Substitutions in a minibinder against ribonuclease E

Target sequence, from gammaproteobacterial ribonuclease E: SNAQREVRLPSGGSIVIDPTEALTSIDINSARATKGGDIEETALNTNLEAADEIARQLRLRDLGGLVVIDFIDMTPVRHQREVENRLREAVRVDRARVQIGRISRFGLLEMSRQR

Starting minibinder, 75 residues: DKEEVKFFKKIAEKILKHVESAKDIKEEEKDYLDLIKKLLSQILSRDSDDNIEELKYAIREAIKNYIKYEKLKAQ

Modelled complex:
């Protein structure tokens, strides 16, 4: 089936999913207008929403292999851990074996899904 | 920082394995493949994490161009 490349997030951002033979690439876009103007809070909230939706989309599309996620950059290490933990929790219901790495300081995370 | 270079090299090696096996390359695909290979060479030849921002740019551009290459191939 033709799965949508771009999937909207509850607060107005989106994720963009591009499967390839070598890997699946996932990009994350924040909403254009942000409440309060807090860049770090907006990035955290968008990344948390993305973690949930990415987990759902990997299951729905049954995507396997290496997945590289380009999270919105976050400065606090605490926020990076929150997003990592959210992704780990979101994939717990997945029947596939999922391994999740760490977010680099540039927002890139690798994970793998064995179908 | 060494962890980040290792991570980018892992991604680069995965892409390189696929593009090295490419066959029946059309002219419109060749420019993408050449750029991808150039970018991956920069990543894989890195011995240090000096100027990690250049490495981040290189890996992101390699992935973007690899996606474009694969879409052209699928046509």

The site combines strands and loops, met by the binder's first and third helices. The target offers hydrophobic surface at Leu23, Leu66, Val68, Phe106 and Leu108, acidic groups at Asp18, Asp70, Asp73 and Glu110, a positive charge at Arg105, and accessible backbone along Thr20 to Ala22. All structures and outcomes here are computed, and none is measured. Each mutant is made from and compared with the reference, the best design up to that point.

In our computational screen, p.Ile67Phe is predicted to weaken binding greatly. Binder Ile67, in helix 3, rests against target Asp18, whereas the mutant cannot be placed reliably on the target. The aromatic ring may be too bulky here. The starting design remains the reference.

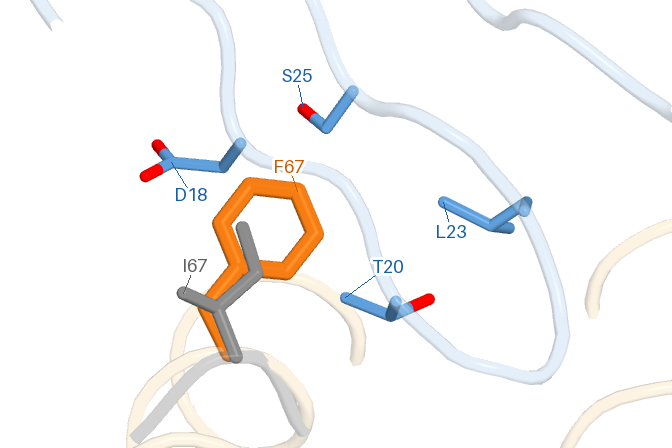
Binder p.Ile67Phe overlaid on the earlier pose, with the old side chain gray, the new one orange, and target Asp18, Thr20, Leu23 and Ser25 blue. In every panel, a dashed line is a polar contact in that particular model; the text goes by what most predictions agree on, which may be fewer bonds.

When p.Arg60Met and p.Ile67Met are introduced into helix 3, predicted binding declines sharply. Binder Arg60 forms a salt bridge with target Asp70 and a hydrogen bond to the Phe106 backbone. A methionine side chain can supply neither, which may explain why no convincing complex emerges, although the change beside target Asp18 could contribute. Both are dropped.

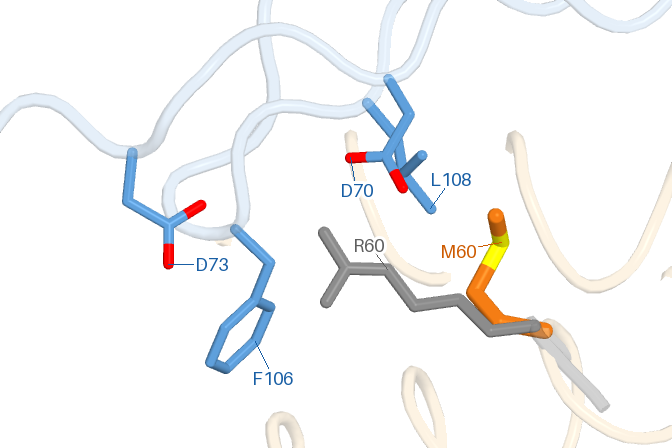
Binder p.Arg60Met overlaid on the earlier pose, near target Asp70, Asp73 and Phe106.

Our calculations indicate that p.Glu4Arg with p.Glu70Lys strongly disfavors complex formation. Binder Glu4, in helix 1, pairs with target Arg105, while binder Glu70, in helix 3, hydrogen bonds to the target's Glu21 backbone. The mutant has no dependable binding mode and is discarded. Repulsion from Arg105 is plausible, but either charge reversal could be responsible.

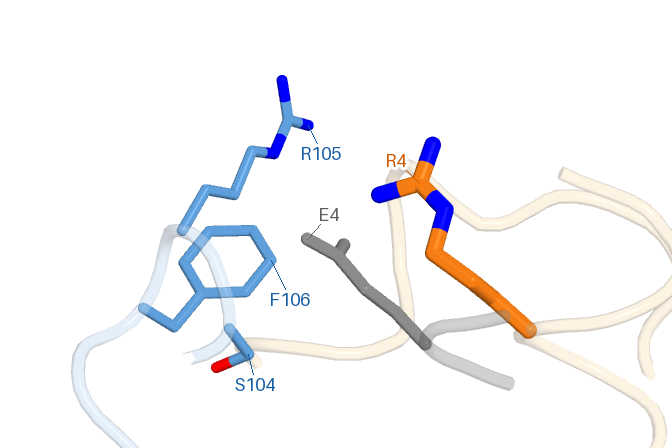
Binder p.Glu4Arg overlaid on the earlier pose, near target Ser104, Arg105 and Phe106.

In the screen, p.Ile63Val is predicted to weaken binding. Binder Ile63, in helix 3, only grazes target Ser25, yet shortening it leaves the binder's placement uncertain. So slight a contact does not explain the loss. Isoleucine stays.

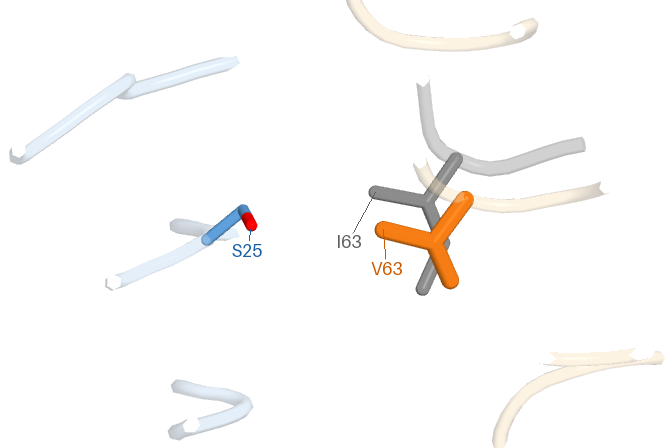
Binder p.Ile63Val beside target Ser25.

When p.Arg60Lys enters the reference, predicted binding improves. Lysine keeps the salt bridge to target Asp70 and, in this model, gives up the hydrogen bond to the Phe106 backbone. The charge pair therefore seems the more important interaction, and the compact ammonium group may fit better than a broad guanidinium. This mutant becomes the reference.

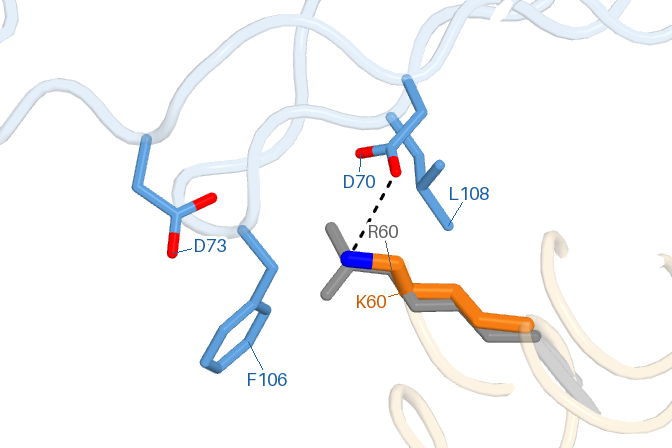
Binder p.Arg60Lys among target Asp70, Asp73, Phe106 and Leu108.

Calculations indicate that p.Phe8Trp, p.Ile11Glu, p.Lys56Leu and p.Ile63Leu together strongly disfavor the complex. Binder Phe8 and Ile11 cover target Leu108 and Val68, binder Lys56 pairs with target Asp73, and binder Ile63 makes only glancing contact. No reliable arrangement is found for the mutant. A carboxylate against hydrophobic Val68 is a likely cost, though not isolated. None is kept.

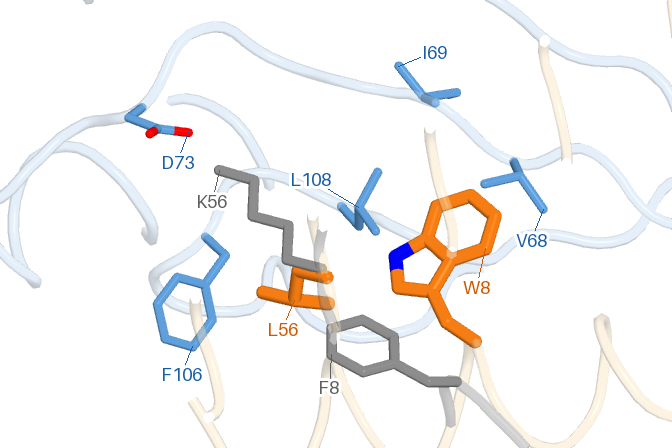
Binder p.Phe8Trp and p.Lys56Leu overlaid on the earlier pose, near target Val68, Asp73, Phe106 and Leu108.

The screen predicts that p.Tyr66Phe weakens binding severely. Binder Tyr66, in helix 3, lies against target Thr20 and Ala22 and hydrogen bonds to the Ala22 backbone. Phenylalanine lacks only the hydroxyl, yet the complex becomes uncertain, suggesting that this bond anchors the helix to the loop. Tyrosine is retained.

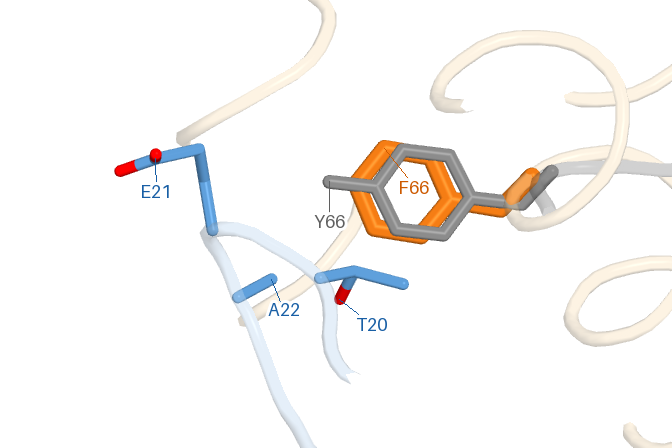
Binder p.Tyr66Phe beside target Thr20, Glu21 and Ala22.

When p.Lys14Ala, p.Ile25Pro, p.Ile52Val and p.Glu53Ala are introduced, predicted binding holds about steady. Binder Ala14 only brushes target Ala22 and Leu66, where lysine sits snugly, while binder Val52 and Ala53 still reach target Phe106. Binder position 25, in a loop, has no lasting target contact either way. The set appears tolerated but is not adopted.

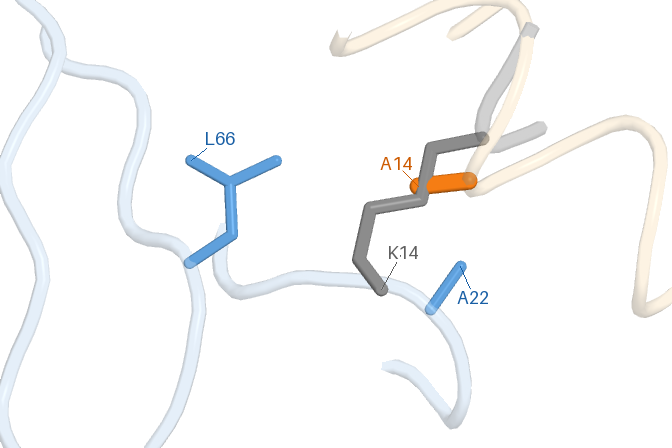
Binder p.Lys14Ala beside target Ala22 and Leu66.

Our calculations indicate that p.Glu29Gln disfavors complex formation. Neither side chain at this helix 2 position engages the target steadily, although binder Glu70 loses its hydrogen bond to the target's Glu21 backbone. The effect is presumably indirect, by a route the contacts do not reveal. The reference stands.

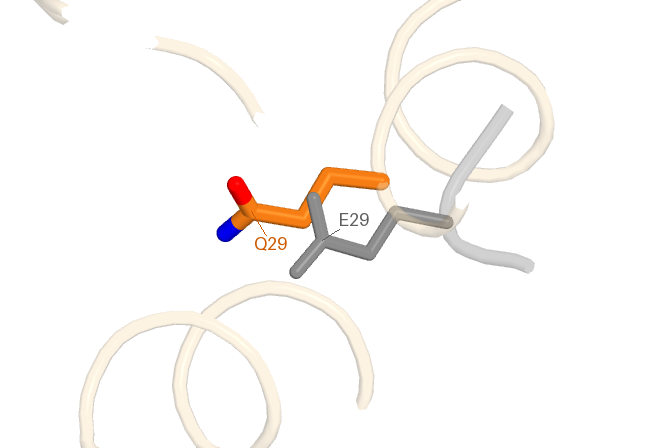
Binder p.Glu29Gln, with no target residue near enough to draw.

In the screen, p.Glu4Asp with p.Val5Leu is predicted to leave binding essentially unchanged. In this reference, binder Glu4 touches target Ser104 and Phe106 and hydrogen bonds to the Arg105 backbone. Aspartate exchanges these for a salt bridge to Arg105, perhaps an even trade, while binder position 5 stays off the interface. The pair is not carried forward.

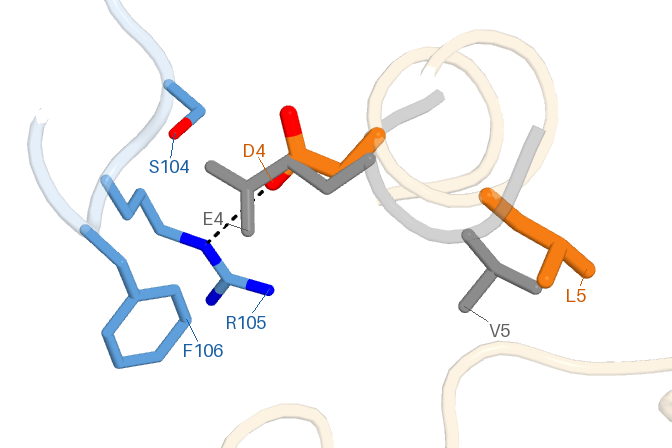
Binder p.Glu4Asp and p.Val5Leu with target Ser104, Arg105 and Phe106.

When p.Val5Leu, p.Phe7Met, p.Lys56Gln and p.Ile67Val are introduced, predicted binding improves greatly. Flexible binder Met7 covers target Leu108, Leu109 and Glu110, as phenylalanine does. Binder Gln56 loses the salt bridge to target Asp73, gains a hydrogen bond to Ser104, and keeps both the packing and the backbone bond at Phe106. Binder Val67 still meets target Asp18, binder Leu5 has no regular partner, and binder Ile52 slips off target Phe106. A better fit around this target loop may underlie the gain, but no single substitution can be credited. All four enter the reference.

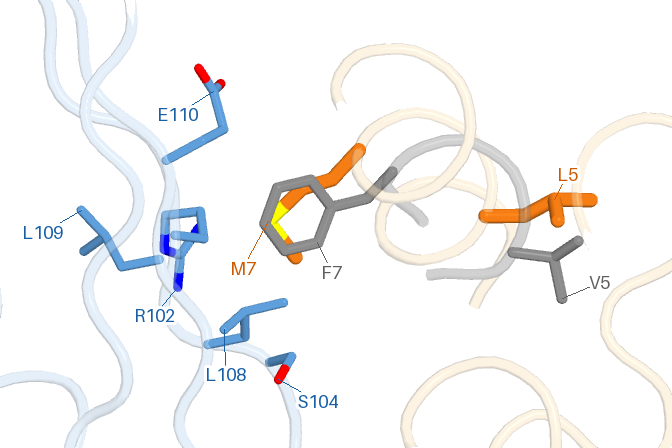
Binder p.Phe7Met and p.Val5Leu with target Arg102, Ser104, Leu108, Leu109 and Glu110.

Calculations indicate that p.Lys14Glu, p.His18Gln, p.Ile52Val and p.Lys60Ala strongly disfavor the complex. Binder Ala60 still touches target Leu108 but loses the Asp70 salt bridge and the Phe106 backbone bond. Binder Glu14 keeps target Leu66 but not Ala22, binder Gln18 preserves histidine's contacts, and binder Val52 loses a faint touch on target Arg105. The missing salt bridge is the likeliest cause, though unproven. The set is rejected.

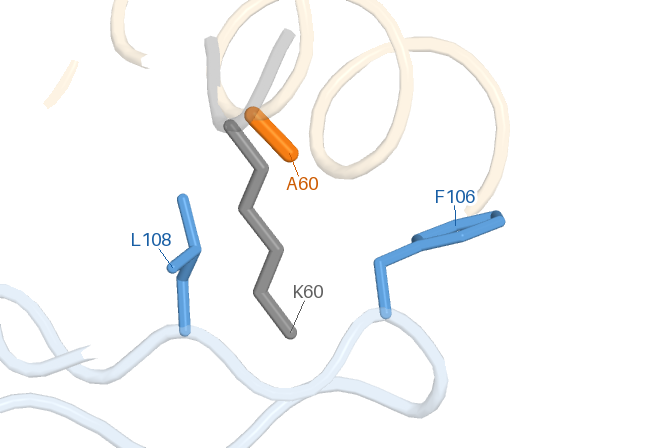
Binder p.Lys60Ala near target Phe106 and Leu108, with the old binder overlaid on the new pose.

The screen predicts that p.Glu53Lys leaves binding about the same. Both side chains lean from helix 3 onto target Phe106, although binder Lys10 loses its packing against target Glu110. As alanine also maintains this Phe106 contact, charge seems unimportant here. The reference keeps Glu53.

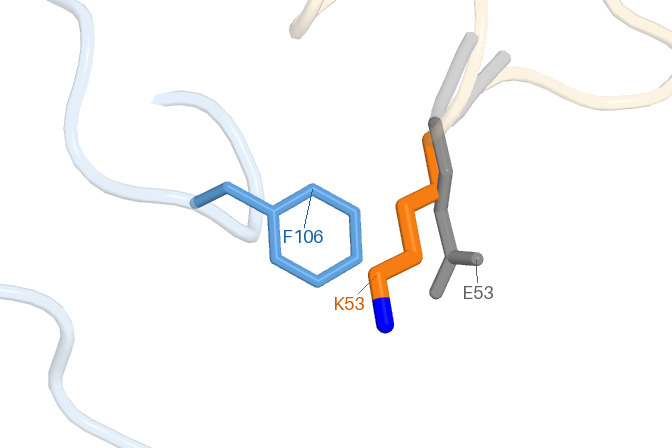
Binder p.Glu53Lys beside target Phe106.

When p.Phe8Tyr and p.Glu70Tyr are introduced, predicted binding falls steeply. Binder Tyr70 still lies along target Thr20 and Glu21 but lacks the backbone hydrogen bond. Binder Tyr8 stays on target Leu108, while binder Met7 loses target Leu109. Either the lost bond or a new hydroxyl near hydrophobic surface could be costly. Neither substitution is kept.

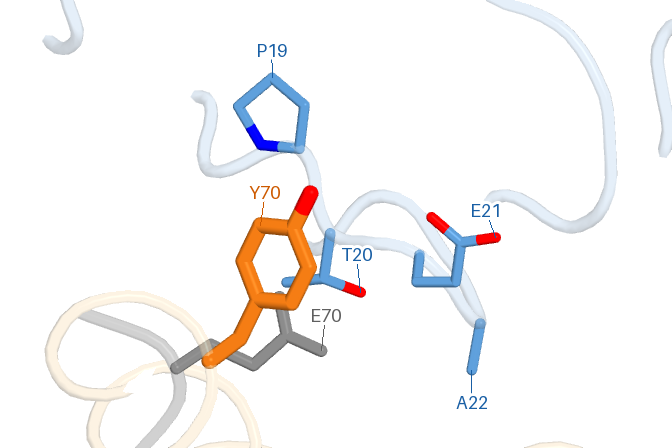
Binder p.Glu70Tyr beside target Pro19, Thr20, Glu21 and Ala22.

Our calculations indicate that p.Glu4Asp with p.Asp47Leu favors complex formation. Binder Asp4 keeps the salt bridge and backbone bond to target Arg105 and now also packs against it, while binder Phe8 leaves target Leu108. Binder position 47, in a loop, has no persistent target contact. A closer fit to Arg105 may help, but aspartate is neutral in its earlier pairing, so Leu47 or the changed background may matter. This mutant becomes the reference.

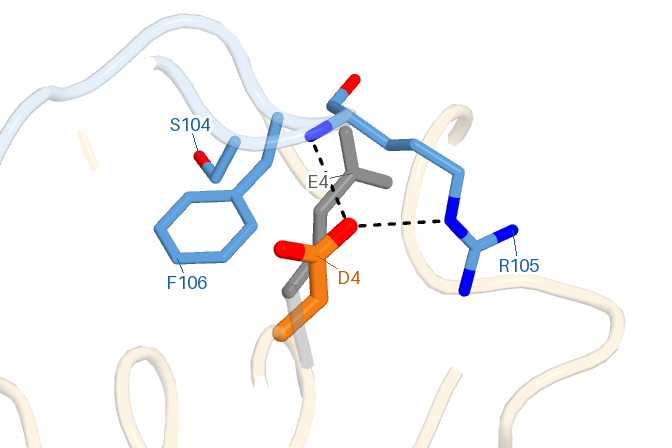
Binder p.Glu4Asp beside target Ser104, Arg105 and Phe106.

In the screen, p.Asp4Leu, p.Lys10Glu, p.Lys60Arg and p.Ile63Leu are predicted to weaken binding greatly. Binder Leu4 forfeits the polar links to target Arg105, and binder Glu10 puts a like charge beside target Glu110 in place of a salt bridge. These costs probably outweigh new contacts, including binder Arg60 with target Asp73 and binder Leu63 with target Leu23, which need not be gains themselves. The reference is unchanged.

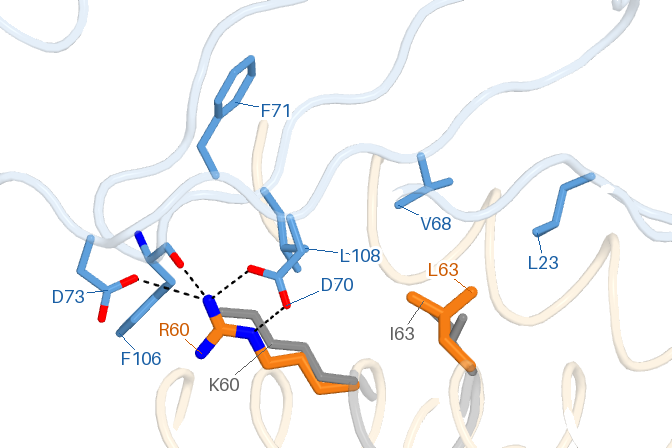
Binder p.Lys60Arg and p.Ile63Leu with target Leu23, Val68, Asp70, Asp73 and Phe106.

When p.Asp4Glu, p.Met7Phe, p.His18Asn and p.Lys60Arg are introduced, predicted binding drops sharply. Binder Glu4 keeps its polar links to target Arg105 but loses packing, binder Phe7 shifts toward target Val68 and Leu108, and binder Arg60 gains target Asp73 while leaving Gly107 and Leu108. Binder Asn18 hydrogen bonds to target Glu21, which binder Glu70 now approaches as a like charge. Three substitutions undo earlier adopted ones, which may account for the loss, though their shares are unknown. None is retained.

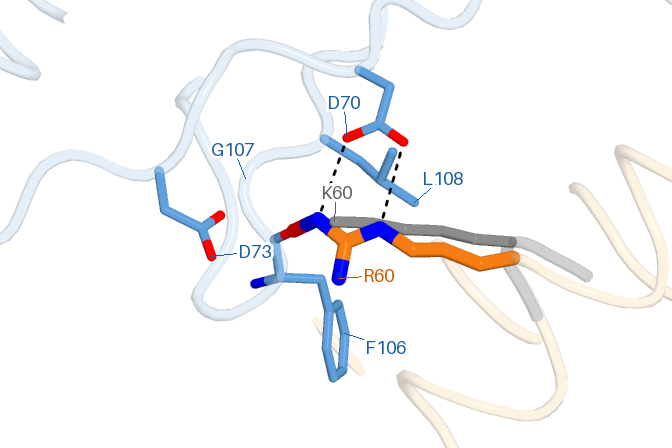
Binder p.Lys60Arg among target Asp70, Asp73, Phe106, Gly107 and Leu108.

The best design overall carries p.Glu4Asp, p.Val5Leu, p.Phe7Met, p.Asp47Leu, p.Lys56Gln, p.Arg60Lys and p.Ile67Val. Its interface is modelled with confidence, and it is predicted to bind far better than the starting design.

Final sequence: DKEDLKMFKKIAEKILKHVESAKDIKEEEKDYLDLIKKLLSQILSRLSDDNIEELQYAIKEAIKNYVKYEKLKAQ

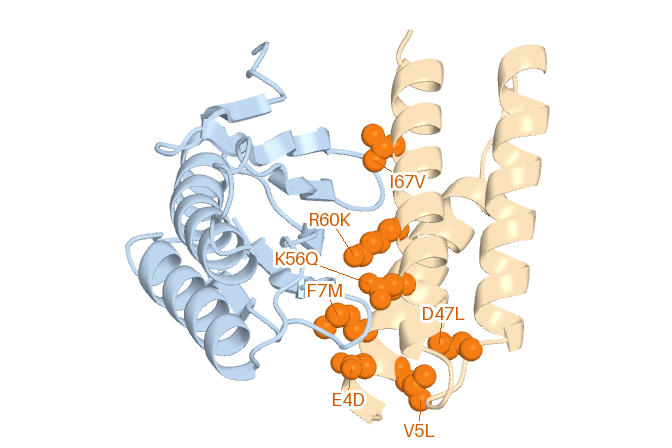
The final complex, with the target pale blue, the binder pale orange and side chains that differ from the start as orange spheres.

The predictions favor a binder that matches the target's charges around a hydrophobic center. Helix 1 does best with an acid at position 4 for target Arg105, lysine at 10 for Glu110, and nonpolar side chains at 7, 8, 11 and 15 toward Phe106, Val68 and Leu23. In helix 3, the clearest preferences are lysine over arginine at 60 for target Asp70, tyrosine at 66 for the Ala22 backbone, isoleucine over valine at 63, and a compact branched residue at 67. Binder Met7, Gln56 and Glu70 are supported only by combined substitutions, while position 53 appears permissive. The predictions argue against phenylalanine at 66 or 67 and against replacing binder Glu29 with glutamine. Less certainly, they discourage removing or reversing the charges at binder positions 4, 10, 60 and 70, or placing an acid against target Val68.